# Design review: an antibody Fv against a PepSY domain-containing protein

The binder covers a surface of strands and adjoining loops on a PepSY domain-containing protein from Pseudomonadota. This surface combines exposed tyrosines, a cluster of acidic residues and several long basic side chains. All structures and binding outcomes described here are computed predictions, not measurements.

Target sequence: MKKITGIAITAWLLALSHALPVSASGDMCTVSMDQWQPRETLQAELEAKGWRIKKIESDDGCYEVYAITENGKRVEAYFNPKTFDLVKSKED

Starting Fv: VH: QVQLVQSGAEVKKPGSSVKVSCKASGGDANVPPISWVRQAPGQGLEWMGGINSFFGTTNYAQKFQGRVTITADESTSTAYMELSSLRSEDTAVYYCARYRRLKGALAFWGQGTLVTVSS VL: DIVMTQSPDSLAVSLGERATINCKSSQSLFSSDFNRNALAWYQQKPGQPPKLLIYWASKRASGVPDRFSGSGSGTDFTLTISSLQAEDVAVYYCQQSLQTPYTFGQGTKVEIK

This is the structural model for those sequences.
């Protein structure tokens, strides 16, 4: 089991093993809405990477982003709304 | 809570065209990815095609290629399906439904629009 | 096109008993992109649009009662209603979403015996 000490992330005294990400509910994102960062912040971060944002939707517990990446690819990308980690991406 | 509200029933003559509207409301302002599915009286469901309005891309079932045109108008949050060269076998209820790739499914459906084609 | 075949075409089940509907696809529905089977189940009551029940073969949509469950993989899938209620009288459709056109099964009508 790992230590959870130190910085930001915290806190569940996880008593858990995490070798593979397994979603117990089957949903991609499970963050409660009071933990979400503003979508404008996500948009700014992605635009700074060279993405051209067509739309960001907020449903099913994720930010769903429709965009053209810096490489010109059309993507539907799903981000954790608290951490902004990329959850899944599908080229359109 | 996305809602899809479709235009009213239509009666058409063979050889004409019909254009059914599907207005999205209750969610973000834009038109989400929409599929069109029809159901002839007493029959099953038939996927006709769809549009991803965010990219302006369309896909049509081969059976309808050349007769169906699916479009979207972001300014009115409305998707459209136009079917041309109508025949009596095109009599059906036409549904729009929101496609969600994260679910691989048609998550929300409009109320349906009956199109009757009769001579 | 991927052909979806349901069985049976109709089913009569006593209240409180189990109803089982099978769906078979002409090719595997496993999506490597999502690591899941691209199979959905819909319920359609008379005079109403279809309603999503199950997605990715086994995930219940929001608001769907626990008595509905989906299972299966590859080409063979099952919708189970563990204890049939009067309001479950409907036609049930499976659908693949692996590739366009997103084809449906022919439907299974469920009635009270």
């Amino acid at each position: 089991m790992k230590k959870i000490t130190g910085i930001a992330i915290t806190a569940w005294l996880l008593a858990l093993s995490h070798a593979l990400p397994v979603s117990a509910s089957g949903d991609m994102c499970t963050v409660s809405m009071d933990q979400w960062q503003p979508r404008e912040t996500l948009q700014a971060e992605l635009e700074a990477k060279g993405w051209r944002i067509k739309k960001i939707e907020s449903d099913d517990g994720c930010y769903e982003v429709y965009a053209i990446t810096e490489n010109g690819k059309r993507v539907e990308a799903y981000f954790n709304p608290k951490t902004f980690d990329l959850v899944k991406s599908k080229e359109d | 809570q996305v809602q899809l509200v479709q235009s009213g029933a239509e009666v058409k003559k063979p050889g004409s065209s019909v254009k059914v509207s599907c207005k999205a409301s209750g969610g973000d302002a834009n038109v989400p990815p929409i599929s069109w599915v029809r159901q002839a009286p007493g029959q099953g469901l038939e996927w006709m095609g769809g549009i991803n309005s965010f990219f302006g891309t369309t896909n049509y079932a081969q059976k309808f290629q050349g007769r169906v045109t699916i479009t979207a108008d972001e300014s009115t949050s409305t998707a459209y399906m136009e079917l041309s060269s109508l025949r009596s076998e095109d009599t059906a209820v036409y549904y729009c439904a929101r496609y969600r790739r994260l679910k691989g499914a048609l998550a929300f459906w409009g109320q349906g629009t009956l199109v009757t084609v009769s001579s | 096109d991927i052909v979806m075949t349901q069985s049976p075409d109709s089913l009569a089940v006593s209240l409180g008993e189990r109803a089982t509907i099978n769906c078979k696809s002409s090719q595997s529905l496993f999506s490597s992109d999502f690591n899941r089977n691209a199979l959905a189940w819909y319920q359609q009551k008379p005079g109403q649009p279809p309603k999503l029940l199950i997605y990715w073969a086994s995930k219940r949509a929001s608001g769907v009662p626990d008595r509905f469950s989906g299972s299966g993989s590859g080409t063979d899938f099952t919708l189970t209603i563990s204890s049939l209620q009067a309001e479950d009288v409907a036609v049930y459709y499976c659908q693949q979403s692996l590739q366009t056109p997103y084809t449906f099964g022919q439907g299974t009508k469920v009635e009270i015996k």

Numbering is sequential along each chain rather than by an antibody scheme, and binder residues are labelled heavy or light. At the start, heavy CDR-H1 and CDR-H2 lie around target K55 and Y66. Basic residues in heavy CDR-H3 meet target E57, D59, D60 and E64, while light CDR-L1 reaches target K88 and K90.

## Heavy F54→V

Heavy F54, in CDR-H2, rests against target K55, E57 and Y66. With valine in place, predicted binding is about the same as for the starting design.

Valine keeps the contact with target Y66 and picks up K54, so a smaller hydrophobic residue seems sufficient in this pose. The mutation is not kept.

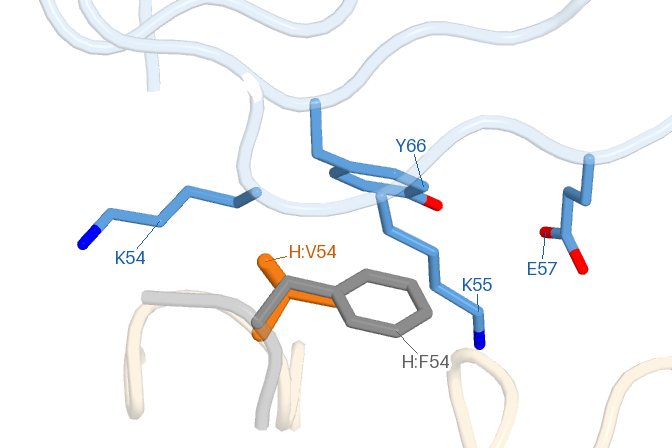
Heavy F54→V beside target K54, K55, E57 and Y66, with the old side chain gray, the new one orange and target residues blue. The close-ups each come from a single predicted structure, whose polar contacts are dashed; a bond that most other predictions lack is treated as absent in the text.

## Light R36→T

Light R36, in CDR-L1, forms a hydrogen bond to the backbone of target G26. Changing it to threonine makes the predicted hold on the target tighter, and this mutant becomes the best design so far.

Threonine has no lasting contact of its own, but the pose shifts. Heavy R98 gains a salt bridge to target E64 and a hydrogen bond to Y66, and heavy R100 pairs with target E57. Removing the long arginine may let CDR-H3 settle against the acidic cluster.

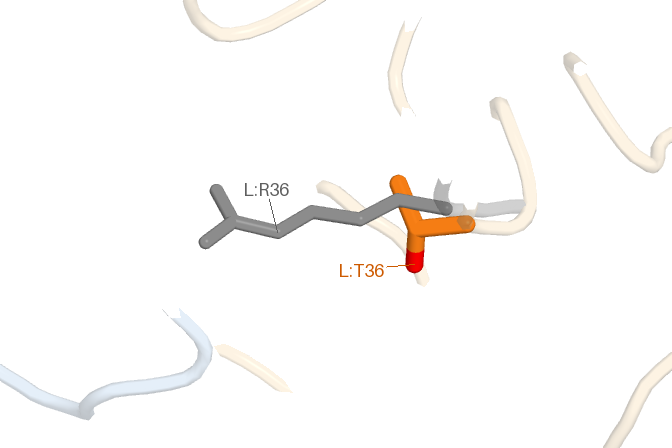
Light R36→T, with the old binder laid onto the new pose and no target residue near enough to draw.

## Heavy F55→Y

Heavy F55, in CDR-H2, lies against target K54, Y66, I68, R74 and E76. Introduce tyrosine and the result is no real shift in predicted binding.

Tyrosine hydrogen-bonds to the backbone of target A67 and V75 but no longer touches K54 or E76. The new bonds may only repay the lost packing and the cost of taking a hydroxyl out of water. Phenylalanine stays.

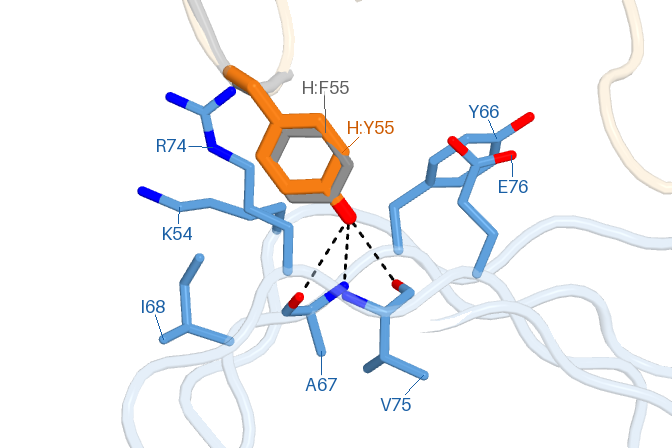
Heavy F55→Y with target K54, Y66, A67, I68, R74, V75 and E76.

## Heavy K103→V

Heavy K103, in CDR-H3, forms salt bridges with target D59 and D60. It is changed to valine, and what follows is a large impairment of predicted binding.

The mutant cannot be placed reliably on the target and is dropped. A short, neutral side chain cannot pair with the aspartates, which suggests that the lysine anchors the loop.

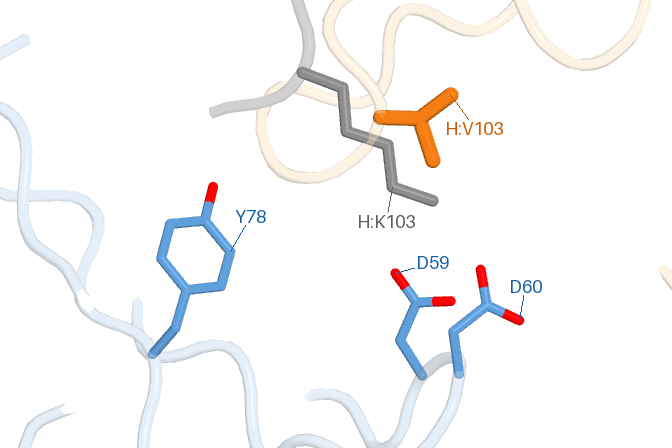
Heavy K103→V with target D59, D60 and Y78.

## Heavy L102→N and heavy K103→S

In CDR-H3, heavy L102 touches target E76, A77, Y78, S89 and K90, while heavy K103 pairs with target D59 and D60. Substituting asparagine and serine, respectively, appears to impair modelled binding severely.

No dependable pose emerges, and neither mutation is kept. Losing the lysine could be explanation enough, so the cost of replacing the leucine is unknown.

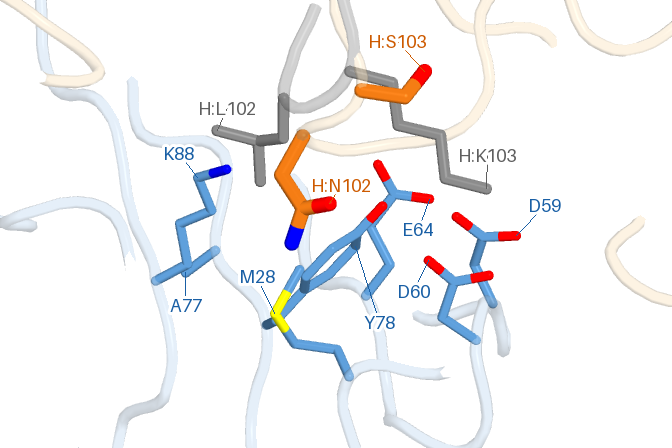
Heavy L102→N and K103→S laid onto the earlier pose, near target M28, D59, D60 and Y78.

## Heavy D28→R

Heavy D28, in CDR-H1, forms salt bridges with target R39 and K55. According to the prediction, arginine here decreases binding.

The arginine pairs with target E57 instead, and the pose moves. Although CDR-H3 gains other salt bridges, heavy R98 loses target E64, heavy P33 leaves target Y66, and heavy N30 loses its hydrogen bond to target K55. An acid probably suits the nearby basic residues better, and aspartate stays.

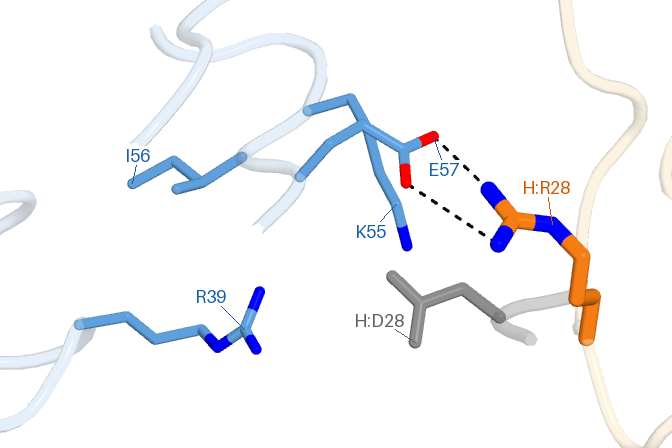
Heavy D28→R with target R39, K55, I56 and E57.

## Heavy R98→I

Heavy R98, in CDR-H3, pairs with target E57 and E64 and hydrogen-bonds to Y66. With isoleucine in place, predicted binding is weaker than for the best design so far.

Isoleucine finds no consistent partner. In the shifted pose, heavy D28 trades its salt bridge to target K55 for hydrogen bonds to K55 and S58. These apparently cannot replace a positive charge that reaches the glutamates, so arginine is retained.

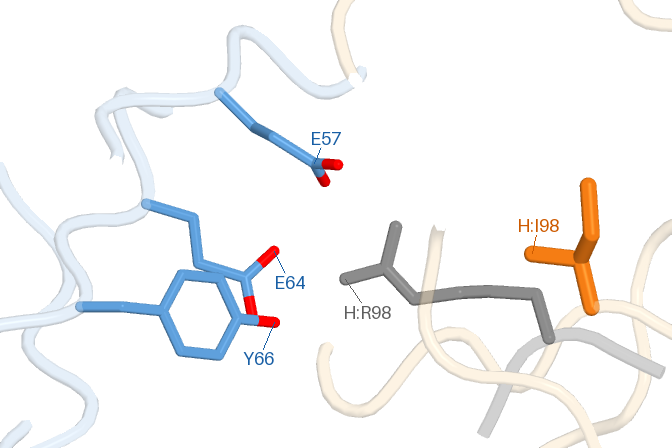
Heavy R98→I with target E57, E64 and Y66.

## Heavy N30→T and heavy L102→E

Heavy N30, in CDR-H1, hydrogen-bonds to target K55, and heavy L102 lies on the patch around target E76 and Y78. Changing them to threonine and glutamate, respectively, makes the predicted hold far looser.

The pose is too uncertain to read contacts from, and the pair is discarded. Glutamate may sacrifice hydrophobic packing and repel nearby target acids, but its effect cannot be separated from the threonine's.

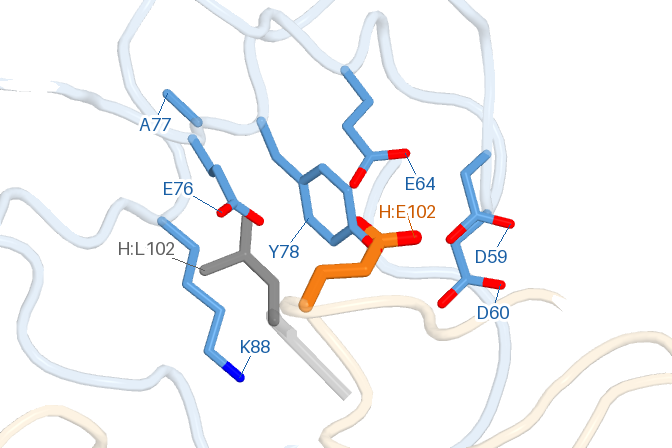
Heavy L102→E laid onto the earlier pose, near target D59, D60, E64, E76 and Y78.

## Light D33→L

Light D33, in CDR-L1, sits against target K90 and forms a salt bridge with it. Introduce leucine and the result is a steep decline in predicted binding.

This mutant has no well-defined placement and is set aside. Leucine offers packing but no charge, so the ion pair likely matters for securing the light chain.

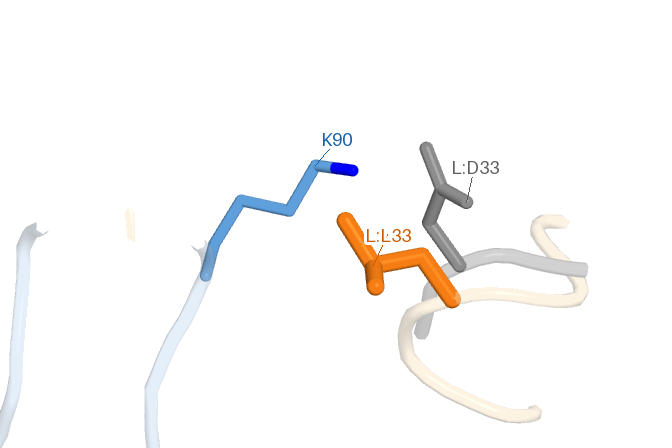
Light D33→L laid onto the earlier pose, beside target K90.

## Heavy N30→F

Heavy N30 touches and hydrogen-bonds to target K55. It is changed to phenylalanine, and what follows is an enhancement of predicted binding. Together with light R36→T, this makes the best design so far.

The ring lies against target K54, K55 and Y66. The pose adjusts, with heavy F54 leaving target K55 and gaining K54, A67 and R74. The tyrosine and the hydrocarbon stems of the lysines plausibly offer an aromatic ring more than the original hydrogen bond was worth.

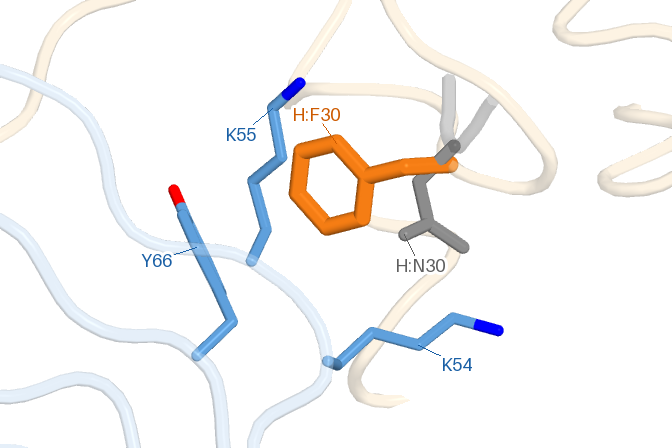
Heavy N30→F with target K54, K55 and Y66, the old binder laid onto the new pose.

## Heavy N52→A

Heavy N52, in CDR-H2, only grazes target E76. Alanine appears to have essentially no effect on modelled binding.

It makes no persistent contact, and the asparagine probably contributes little in this design. The mutation is not carried forward.

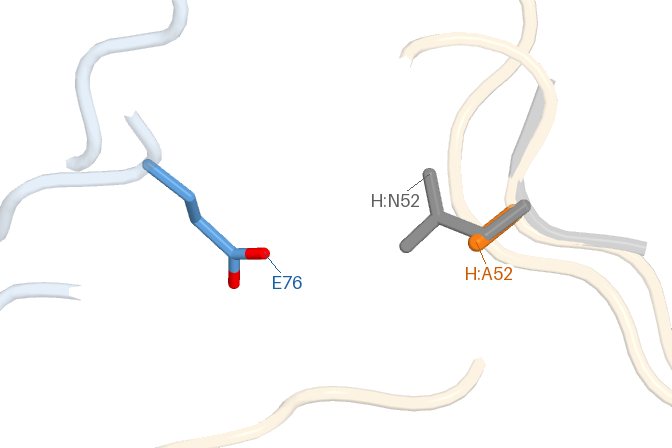
Heavy N52→A beside target E76.

## Heavy F30→N and heavy P32→L

In CDR-H1, heavy F30 covers target K54, K55 and Y66, whereas heavy P32 has no stable contact. According to the prediction, replacing them with asparagine and leucine, respectively, decreases binding.

Asparagine touches target K55 and hydrogen-bonds to E57, while leucine merely brushes Y66. Loss of the ring is the likely cause, given its earlier benefit, though removing proline may also matter. Neither mutation is kept.

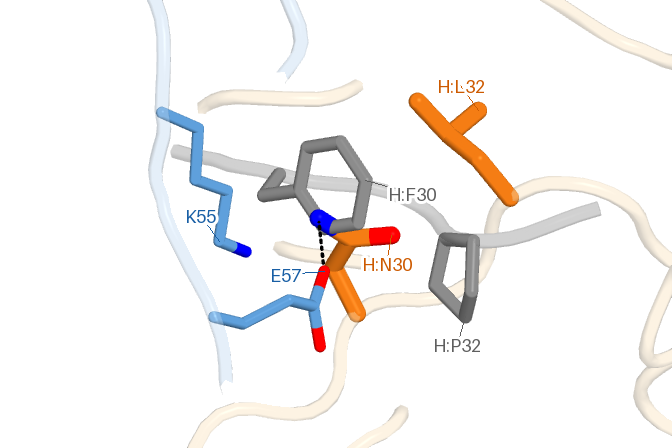
Heavy F30→N and P32→L with target K55 and E57, the old binder laid onto the new pose.

## Heavy A29→D and heavy F55→L

Heavy A29, in CDR-H1, hydrogen-bonds through its backbone to target K54. Heavy F55 now rests on target R74, V75, E76, K90 and D92. With aspartate and leucine in their respective places, predicted binding is stronger, and this becomes the best design so far.

Aspartate preserves the backbone bond, and leucine retains target R74, V75 and K90. Elsewhere, heavy N52 gains a hydrogen bond to target E76, while heavy L102 and the framework residue light Y55 both engage target D60. The acid may complement the nearby lysines, or the smaller leucine may allow closer seating. Neither mutation can be credited alone.

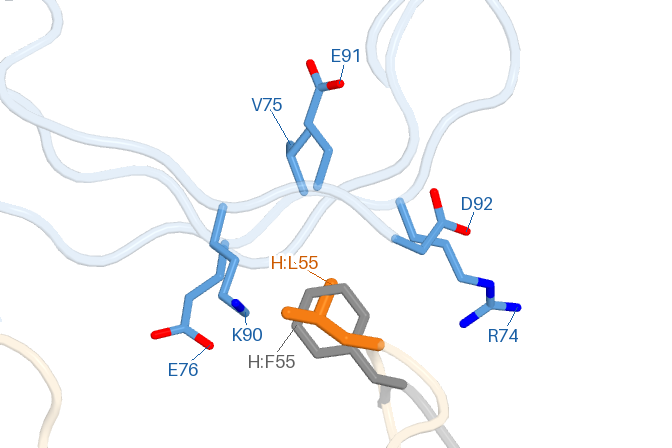
Heavy F55→L with target R74, V75, E76, K90, E91 and D92.

## Heavy F54→I

Heavy F54 now contacts target K54, Y66, A67 and R74, and its backbone hydrogen-bonds to that arginine. Changing it to isoleucine makes the predicted hold much looser.

Isoleucine keeps only target Y66, and heavy L102 loses target D60. Valine, also branched at the beta carbon, is tolerated in the starting design, so the ring seems to have become important as the pose changed. Phenylalanine stays.

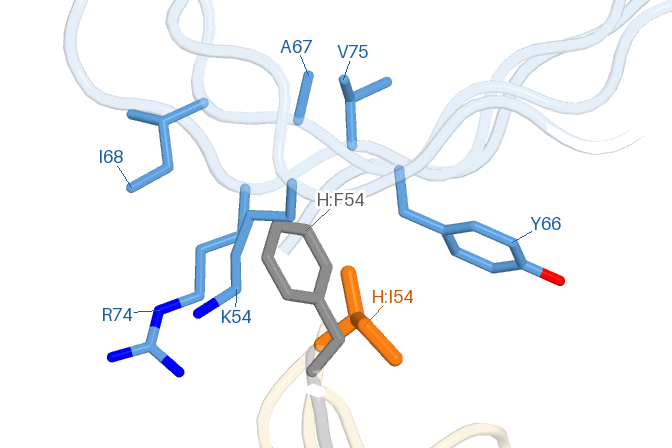
Heavy F54→I with target K54, Y66, A67, I68, R74 and V75.

## Heavy F54→L

The same heavy F54, spanning target K54, Y66, A67 and R74, is mutated again. Introduce leucine and the result is a large decline in predicted binding.

Leucine reaches target Y66 and R74 but lacks the backbone hydrogen bond. Heavy D29 also loses its bond to target K54, and heavy L102 leaves target D60. Hydrophobicity alone seems insufficient in this pose, which probably depends on a broad, flat ring. The mutation is not kept.

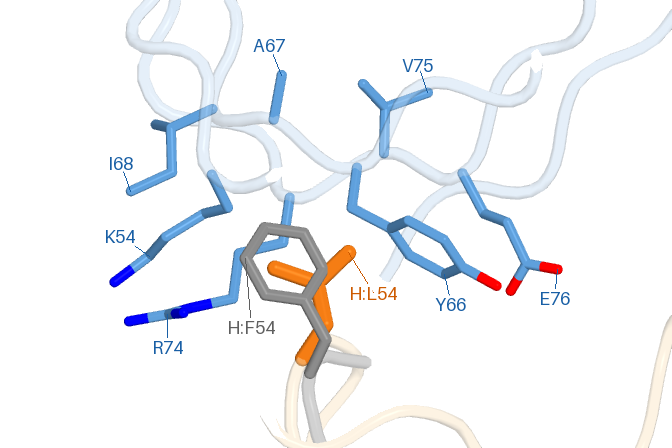
Heavy F54→L with target K54, Y66, A67, I68, R74, V75 and E76.

## Light R36→T with heavy A29→D, N30→F and F55→L

The best design overall carries these four mutations. It is predicted to bind far better than the start, and its interface is modelled with confidence.

Final Fv: VH: QVQLVQSGAEVKKPGSSVKVSCKASGGDDFVPPISWVRQAPGQGLEWMGGINSFLGTTNYAQKFQGRVTITADESTSTAYMELSSLRSEDTAVYYCARYRRLKGALAFWGQGTLVTVSS VL: DIVMTQSPDSLAVSLGERATINCKSSQSLFSSDFNTNALAWYQQKPGQPPKLLIYWASKRASGVPDRFSGSGSGTDFTLTISSLQAEDVAVYYCQQSLQTPYTFGQGTKVEIK

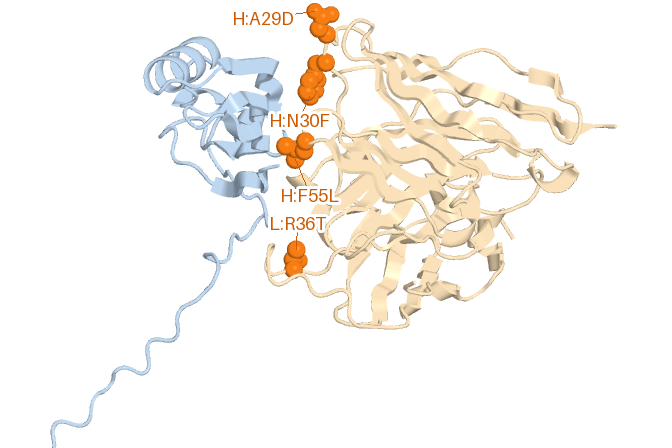
The final complex, with the target pale blue, the binder pale orange and side chains that differ from the start as orange spheres.

## What this target wants from a binder

The predictions favor long, positive CDR-H3 side chains facing target E57, D59, D60 and E64. Heavy K103 and R98 are supported by single mutations, and heavy R100 by its contacts alone. Hydrophobic heavy L102 appears to suit target M28, C62 and Y78, although it is never mutated by itself. Acids are favored opposite the target's basic residues, notably at light 33 and heavy 28, though that evidence comes from an earlier pose.

Around target K54, K55 and Y66, the predictions favor phenylalanine at heavy 30 and, in the final pose, at heavy 54. Heavy 55 is more permissive, and light 36 does better with threonine than with arginine. They argue against neutralizing heavy R98, heavy K103 or light D33, reversing the charge of heavy D28, or shrinking the rings at heavy 30 and 54 once both are seated against target Y66.